Tuning a minibinder against the FDX-ACB domain of phenylalanine-tRNA ligase

The target is the FDX-ACB domain of the phenylalanine-tRNA ligase beta subunit from Cupriavidus pinatubonensis. The site is an exposed strand edge beside a helix, with hydrophobic side chains between them and charged ones around the rim.

Target sequence: SKFPAAVRDLAVVVKQSVRVQDMLDSMRAALDKQGCGRFCQSLVLFDEFRPKAASAAIGADEKSLAFRVTLQDTGSTLQDETVDSAVRCMVDALGEAFQARLR

Starting minibinder, 81 residues: NNRIEILSIELVQLAEEEGLEVLELSHKPEYTEGTVIYRITIRVRNKKTGWTYIYKLPRVYPKDDPDIEEKLKDLVFRLIQ

Computed backbone of the complex, before any changes:
């Protein structure tokens, strides 16, 4: 495409029992609800950490996951405000459905 | 090589049981002094929704780690369940 893609990373902590596929589905659904699903070129899990013992930042029954979303409109350059709002909706959906917290 | 191929067969079967179609599974080792980096890429399509997702996870091991196959299998099983 001749228009640049917008890339954003988000990292969250959830219980280890939370399935990654369910998180991906929830984030995709949030993009669709916001009207931004047609811009989604990719949604990538690119980091996964499971502690062997609890720390101050992450419990032994938790995991940290990092996702990269790439949004692109074939007809225009997406504004940062639109992209940031879409990402916020994705994060809010994860918090609501899985009690995810940002890292 | 044969260890990686066996892993791929089991993973495709697991993914189909979970309602996922495997579109791509690759595992490109990059050797360095004393270590190997496995760059695992899994692309799946959720058959119910039609949406695709990508798992792209590097893992670093000692070059001759005897447990690499089991560790890679465990990682991928965690991701697609």
């Amino acid at each position: 495409s001749k228009f640049p893609a917008a890339v954003r990373d988000l990292a969250v902590v959830v219980k280890q029992s939370v399935r990654v596929q369910d998180m991906l589905d929830s984030m995709r659904a949030a993009l669709d609800k916001q009207g931004c699903g047609r811009f989604c070129q990719s949604l990538v899990l690119f980091d996964e950490f499971r502690p062997k013992a609890a720390s101050a930042a992450i419990g032994a029954d938790e995991k940290s996951l990092a996702f990269r979303v790439t949004l692109q409109d074939t007809g225009s350059t997406l504004q940062d405000e639109t992209v940031d709002s879409a990402v916020r909706c994705m994060v809010d959906a994860l918090g609501e459905a899985f009690q995810a917290r940002l890292r | 090589n044969n260890r990686i191929e066996i892993l791929s067969i089991e993973l495709v079967q697991l993914a189909e049981e979970e309602g996922l179609e495997v579109l791509e599974l690759s595992h490109k080792p990059e050797y360095t002094e004393g270590t190997v980096i496995y760059r695992i890429t899994i692309r799946v399509r959720n058959k119910k929704t039609g949406w695709t997702y990508i798992y792209k996870l590097p893992r670093v091991y000692p070059k001759d780690d005897p447990d690499i196959e089991e560790k890679l299998k465990d990682l991928v099983f965690r991701l697609i369940q």

Every structure and binding effect described here is predicted by computation, and none is measured.

At the start, the binder's fourth strand pairs with the backbone of target Leu43 and Leu45, while binder Tyr53 lies against the target helix. Each step mutates the parent sequence, meaning the best design so far.

Step 1 combines W51Y, K56G and R78S, and predicted affinity is much lower. In the parent, binder Trp51 rests on target Arg28, Lys56 pairs its backbone with target Leu45, and Arg78 forms a salt bridge with target Glu48. Glycine may loosen the pairing strand, and serine cannot keep the bridge, but the variant has no reliable placement to check this against.

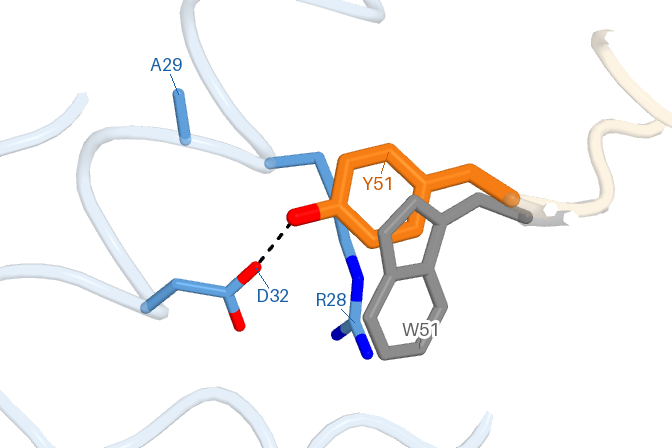
W51Y near target Arg28, Ala29 and Asp32, with the old side chain gray, the new one orange and target residues blue. These views use one predicted model apiece and draw its polar contacts as dashes; the text counts only contacts that most of the models share.

Step 2 tries N46D, Y53H, K56Y and R78E, which make binding far less likely, by the model. Binder Asn46 and Tyr53 both hydrogen bond to target Asp25 in the parent. No convincing complex emerges for the variant, but new acids facing target Asp25 and Glu48 would plausibly be repelled.

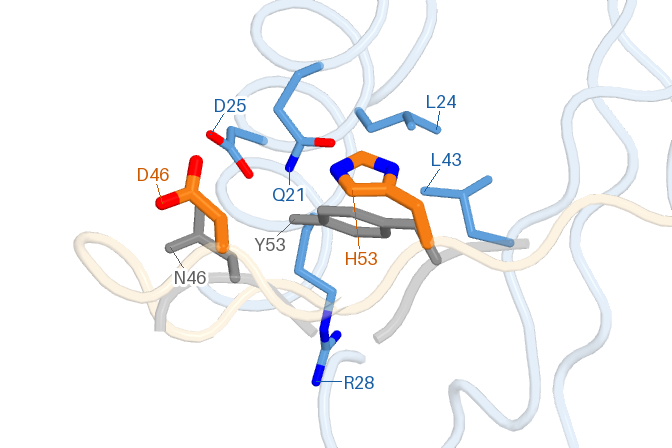
Y53H and N46D overlaid on the earlier pose, near target Gln21, Asp25 and Arg28.

Step 3 is S26N alone, and predicted affinity is higher. Neither serine nor asparagine at this first-strand position keeps a contact with the target, so the interface does not explain the gain. Asn26 joins the parent sequence.

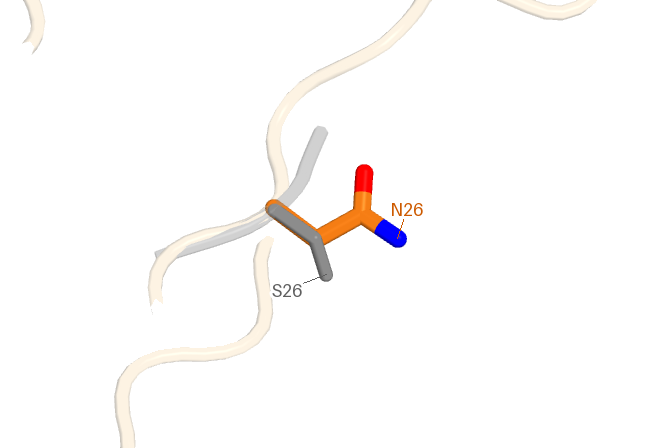
S26N, with no target residue near enough to draw.

In step 4, R39Q, W51R, R78D and L79A lower predicted affinity sharply. Binder Arg39 has no lasting target contact and Leu79 only glancing ones, while Trp51 covers target Asp25, Arg28 and Ala29. The variant cannot be placed with confidence. Like charges are again a suspect, with arginine introduced beside target Arg28 and aspartate beside target Glu48.

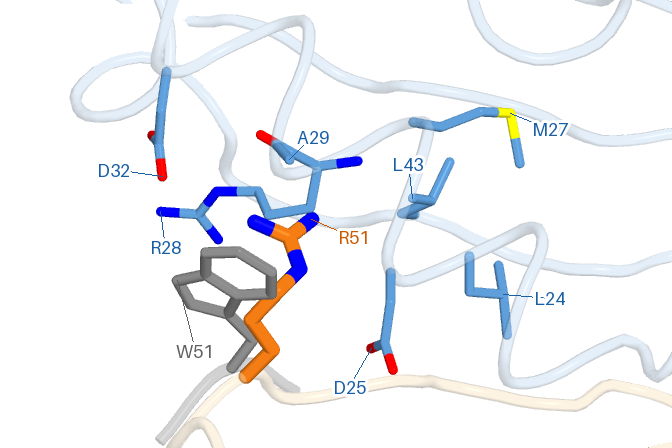
W51R overlaid on the earlier pose, near target Asp25, Arg28, Ala29 and Asp32.

Step 5 brings E18R, Y53F and I80S, and the design is far less likely to bind, by the model. Binder Glu18, on the first helix, pairs with target Arg19, which Ile80 just brushes. Arginine reverses that charge, and phenylalanine lacks the hydroxyl through which Tyr53 presumably bonds to target Asp25 and the Leu24 backbone. With no dependable structure, either could be responsible.

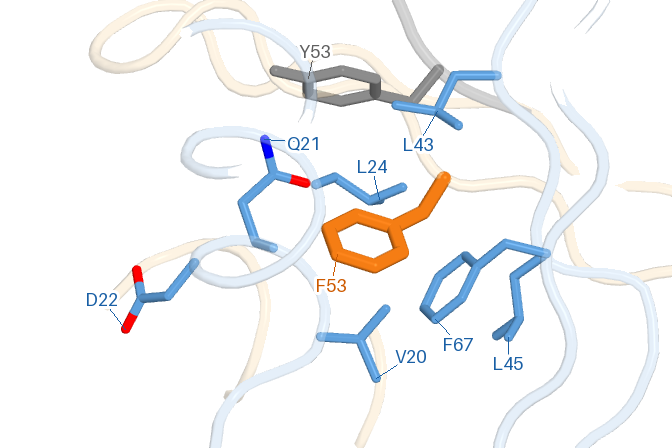
Y53F overlaid on the earlier pose, near target Gln21, Leu24 and Leu43.

Step 6 makes I4Y, N46R, W51Y and K56Q, and predicted affinity rises. On the binder's third strand, Arg46 turns a hydrogen bond with target Asp25 into a salt bridge. Tyr51 covers less of the helix than tryptophan but stays on target Arg28 and adds a hydrogen bond to target Asp32. Gln56 keeps the backbone pairing, and Tyr4 has no steady contact. Binder Tyr53 gives up its contacts with target Gln21 and the Leu24 backbone.

A better match to the helix's acids is a reasonable explanation, though no mutation is isolated. W51Y also appears in step 1, so a poor combination need not condemn each member. All four mutations carry forward.

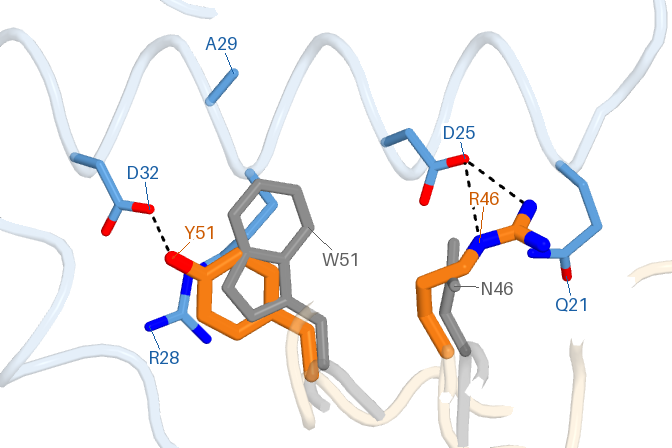
W51Y and N46R beside target Asp25, Arg28 and Asp32.

Step 7, V22N, leaves predicted affinity essentially unchanged. This first-strand position has no regular target contact in either form. Elsewhere, binder Arg3 gains a salt bridge to target Asp22 as Glu18 loses its own to target Arg19, and Tyr4 replaces Leu20 against target Gln21. These shifts may cancel, and the parent sequence stays.

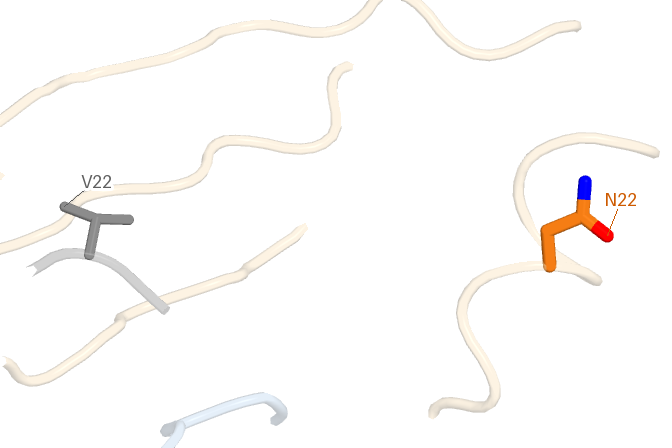
V22N with the old binder overlaid on the new pose and no target residue in range.

With L20Y, Y51V and I54W in step 8, predicted affinity falls steeply. In the parent, binder Leu20 touches target Gln21, and Ile54 sits on target Val44 while pairing with the Leu43 and Leu45 backbone. A bulky tryptophan could disturb that pairing, and Val51 has no hydroxyl for target Asp32. Both are guesses, since the variant's position on the target is uncertain.

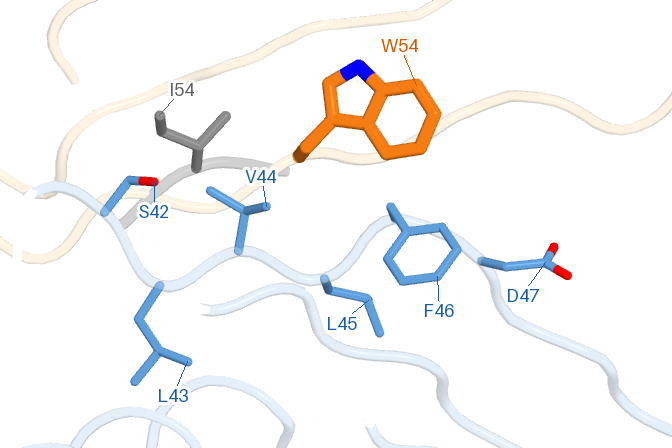
I54W along target Leu43, Val44 and Leu45.

Step 9 introduces L20M, R46S and I80R, and the model finds binding much less likely. Binder Leu20 and, faintly, Ile80 contact target Gln21 in the parent, while Arg46 bridges to target Asp25. Short, neutral serine cannot replace that bridge, though there is no trustworthy complex from which to assign blame.

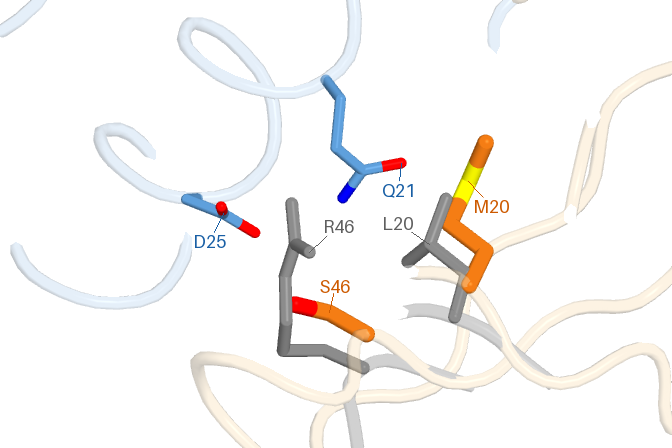
R46S and L20M near target Gln21 and Asp25.

Step 10 is the single mutation R78M, and predicted affinity is lower. On the binder's second helix, methionine still leans on target Arg50 and removes the like charge beside it, but the salt bridge to target Glu48 disappears. Giving up that bridge with no new contact from this position seems to carry a cost.

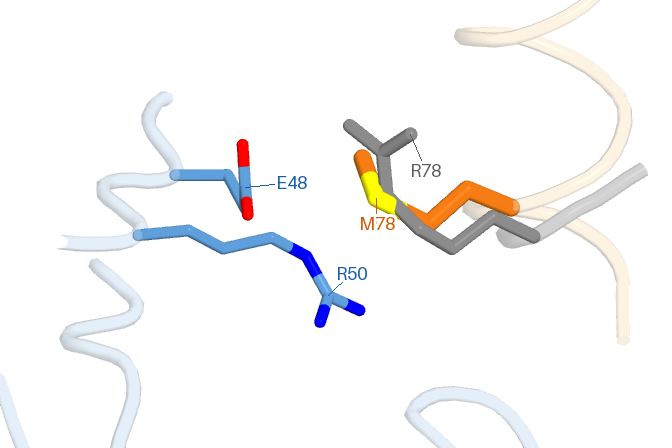
R78M beside target Glu48 and Arg50.

Step 11, V44N, gives much lower predicted affinity. Both residues merely graze target Gln21, so the contacts offer no explanation. Valine favors strands more than asparagine does, and it may support the binder's own fold at this third-strand position.

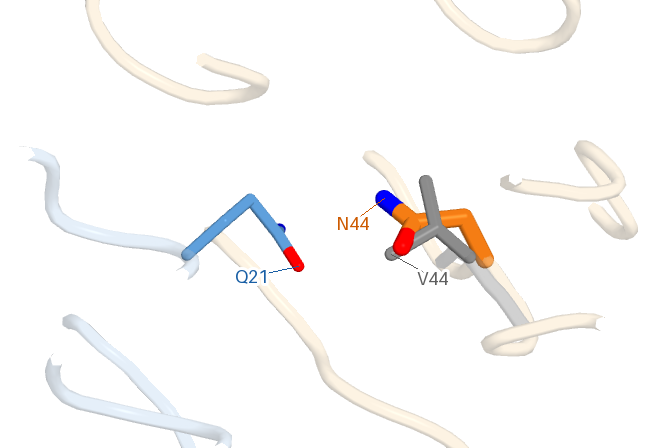
Binder mutation V44N near target Gln21.

Step 12 combines R46N, L79W and Q81E, leaving the design far less likely to bind, by the model. Asn46 reduces the salt bridge with target Asp25 to a hydrogen bond. Trp79 loses leucine's light contacts, Glu81 drops the backbone hydrogen bond to target Arg19, and binder Leu57 comes off target Phe46 and Asp47. The damage appears spread across the interface.

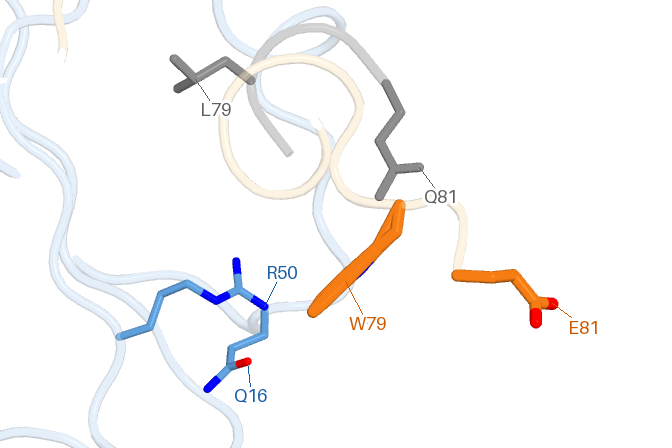
L79W and Q81E near target Gln16 and Arg50, with the old binder overlaid on the new pose.

Step 13 makes Y55A, R78I and Q81Y, and the design is more likely to bind, by the model. Binder Tyr55 lies on target Val20, Gln21, Leu24 and Leu45 and hydrogen bonds to Gln21, whereas alanine only skims Leu45. Ile78 trades the salt bridge for packing on target Leu45 and Glu48, which Met78 does not achieve. Tyr81 replaces the backbone bond to target Arg19 with light contacts around that loop.

Target Gln21 now hydrogen bonds to binder Glu18, Arg46 and the Ile80 backbone. Removing the large ring may let these neighbors settle closer, although the three effects cannot be separated. All three enter the parent sequence.

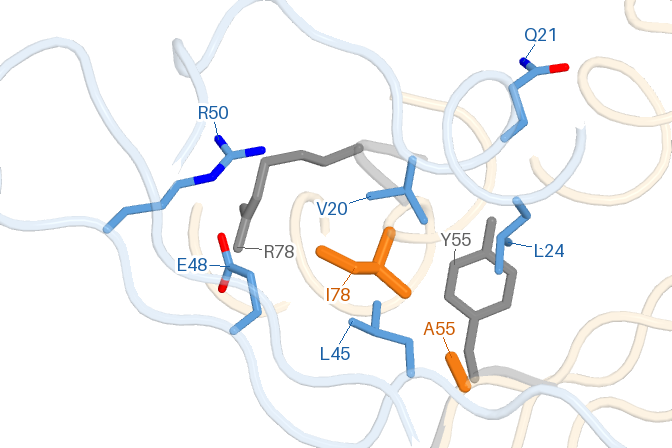
Y55A and R78I near target Val20, Gln21, Leu45 and Glu48.

In step 14, I54V, D74T and L79F send predicted affinity far lower. Val54 retains target Val44 and Leu45 but loses its backbone bond to Leu43, and position 74 stays out of contact. Phe79 gains packing on target Val20 and Leu24 and backbone bonds to Val20 and Gln21, while binder Glu18 and Ile80 release Gln21 and Tyr53 leaves target Arg28. The new contacts apparently do not repay those lost.

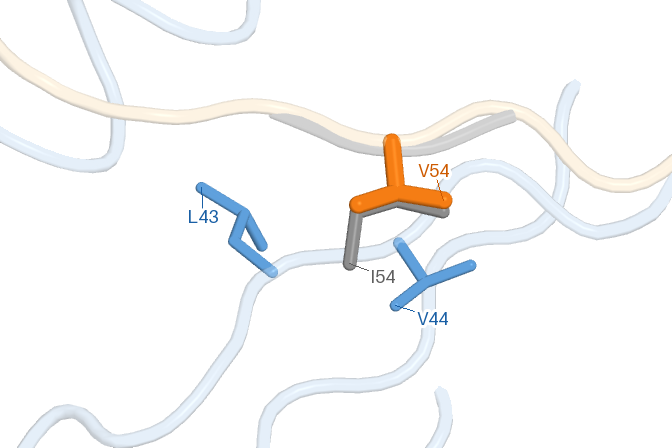
I54V against target Leu43 and Val44.

Step 15 tries R46H, Y51N, Q56Y and L79Y, and predicted affinity drops a long way. His46 rests on the target helix with a hydrogen bond to Asp25 in place of the salt bridge, and Asn51 leaves target Arg28 and Asp32 for Asp25. Tyr79 reaches target Leu45, but binder positions 54 and 56 both lose target Val44, and Ile54 loses its bond to target Leu43. This suggests a shift that weakens the strand pairing.

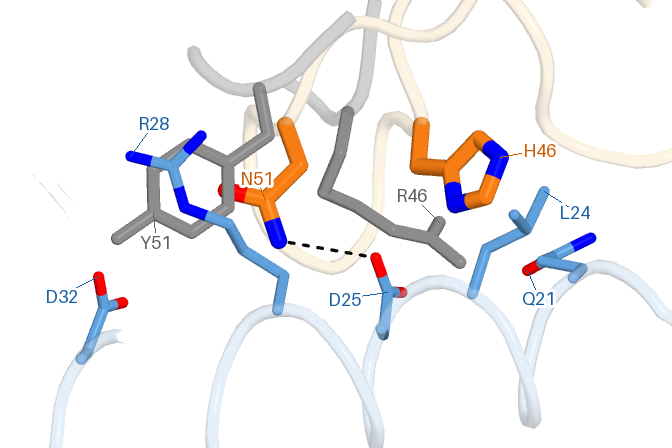
R46H and Y51N near target Gln21, Asp25, Arg28 and Asp32.

Step 16 brings A55S, Q56M, L79V and Y81E, and binding is much less likely, by the model. Ser55 and Met56 preserve their predecessors' contacts, Val79 gains a backbone bond to target Gln21, and Glu81 leaves the target's Arg19 loop for a salt bridge with Arg50. That move may displace the binder's tail, since Ile78 loses target Leu45. Binder Glu18 and Arg46 also lose their hydrogen bonds to target Gln21.

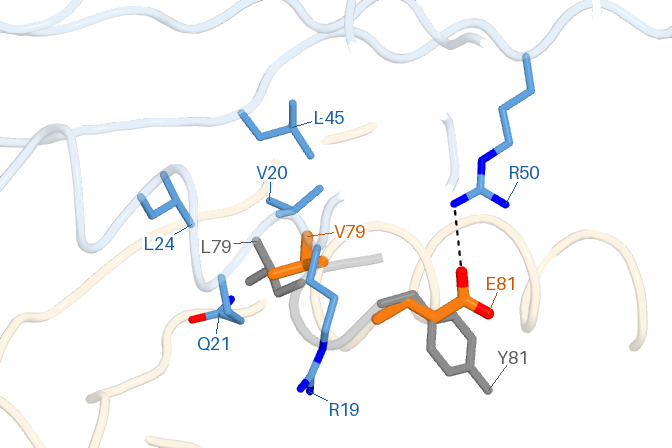
Y81E and L79V near target Arg19, Gln21, Leu45 and Arg50.

The best design overall comes from step 13. It carries I4Y, S26N, N46R, W51Y, Y55A, K56Q, R78I and Q81Y, with a confidently modelled interface and far higher predicted affinity than the start.

Final sequence: NNRYEILSIELVQLAEEEGLEVLELNHKPEYTEGTVIYRITIRVRRKKTGYTYIAQLPRVYPKDDPDIEEKLKDLVFILIY

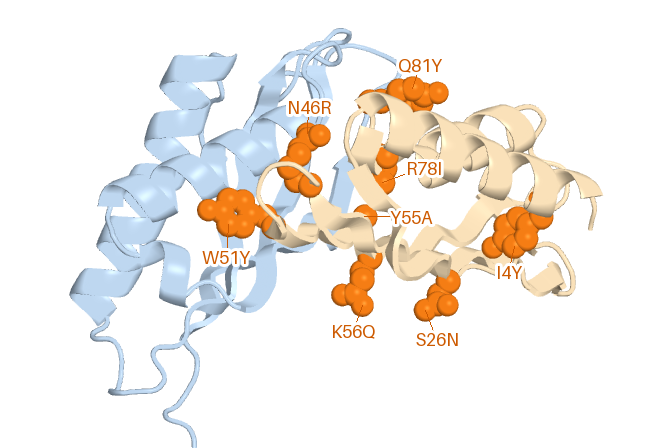
The whole final complex, with the target pale blue, the binder pale orange and side chains that differ from the start as orange spheres.

For this target, the predictions favor a binder strand paired with target Leu43 and Leu45 through positions 54 and 56, with Ile54 on target Val44 and Leu57 on target Phe46 and Asp47. Along the target helix they favor tyrosines at binder positions 51 and 53, whose rings lie on Arg28 while they hydrogen bond to Asp32 and Asp25. The rim takes complementary charges: binder Glu18 for target Arg19, Arg46 for target Asp25, and Arg59 for target Asp47 and Glu48. A small residue at binder position 55 is favored together with Ile78 and Tyr81, a combination that leaves target Gln21 surrounded by hydrogen bond partners.

The predictions argue against like charges facing the rim and against changes that shorten the strand pairing, though that evidence comes from combined mutations. They also favor keeping binder Leu79, replaced only in combinations that fare badly, along with Asn26 and Val44, which matter despite having little or no contact with the target.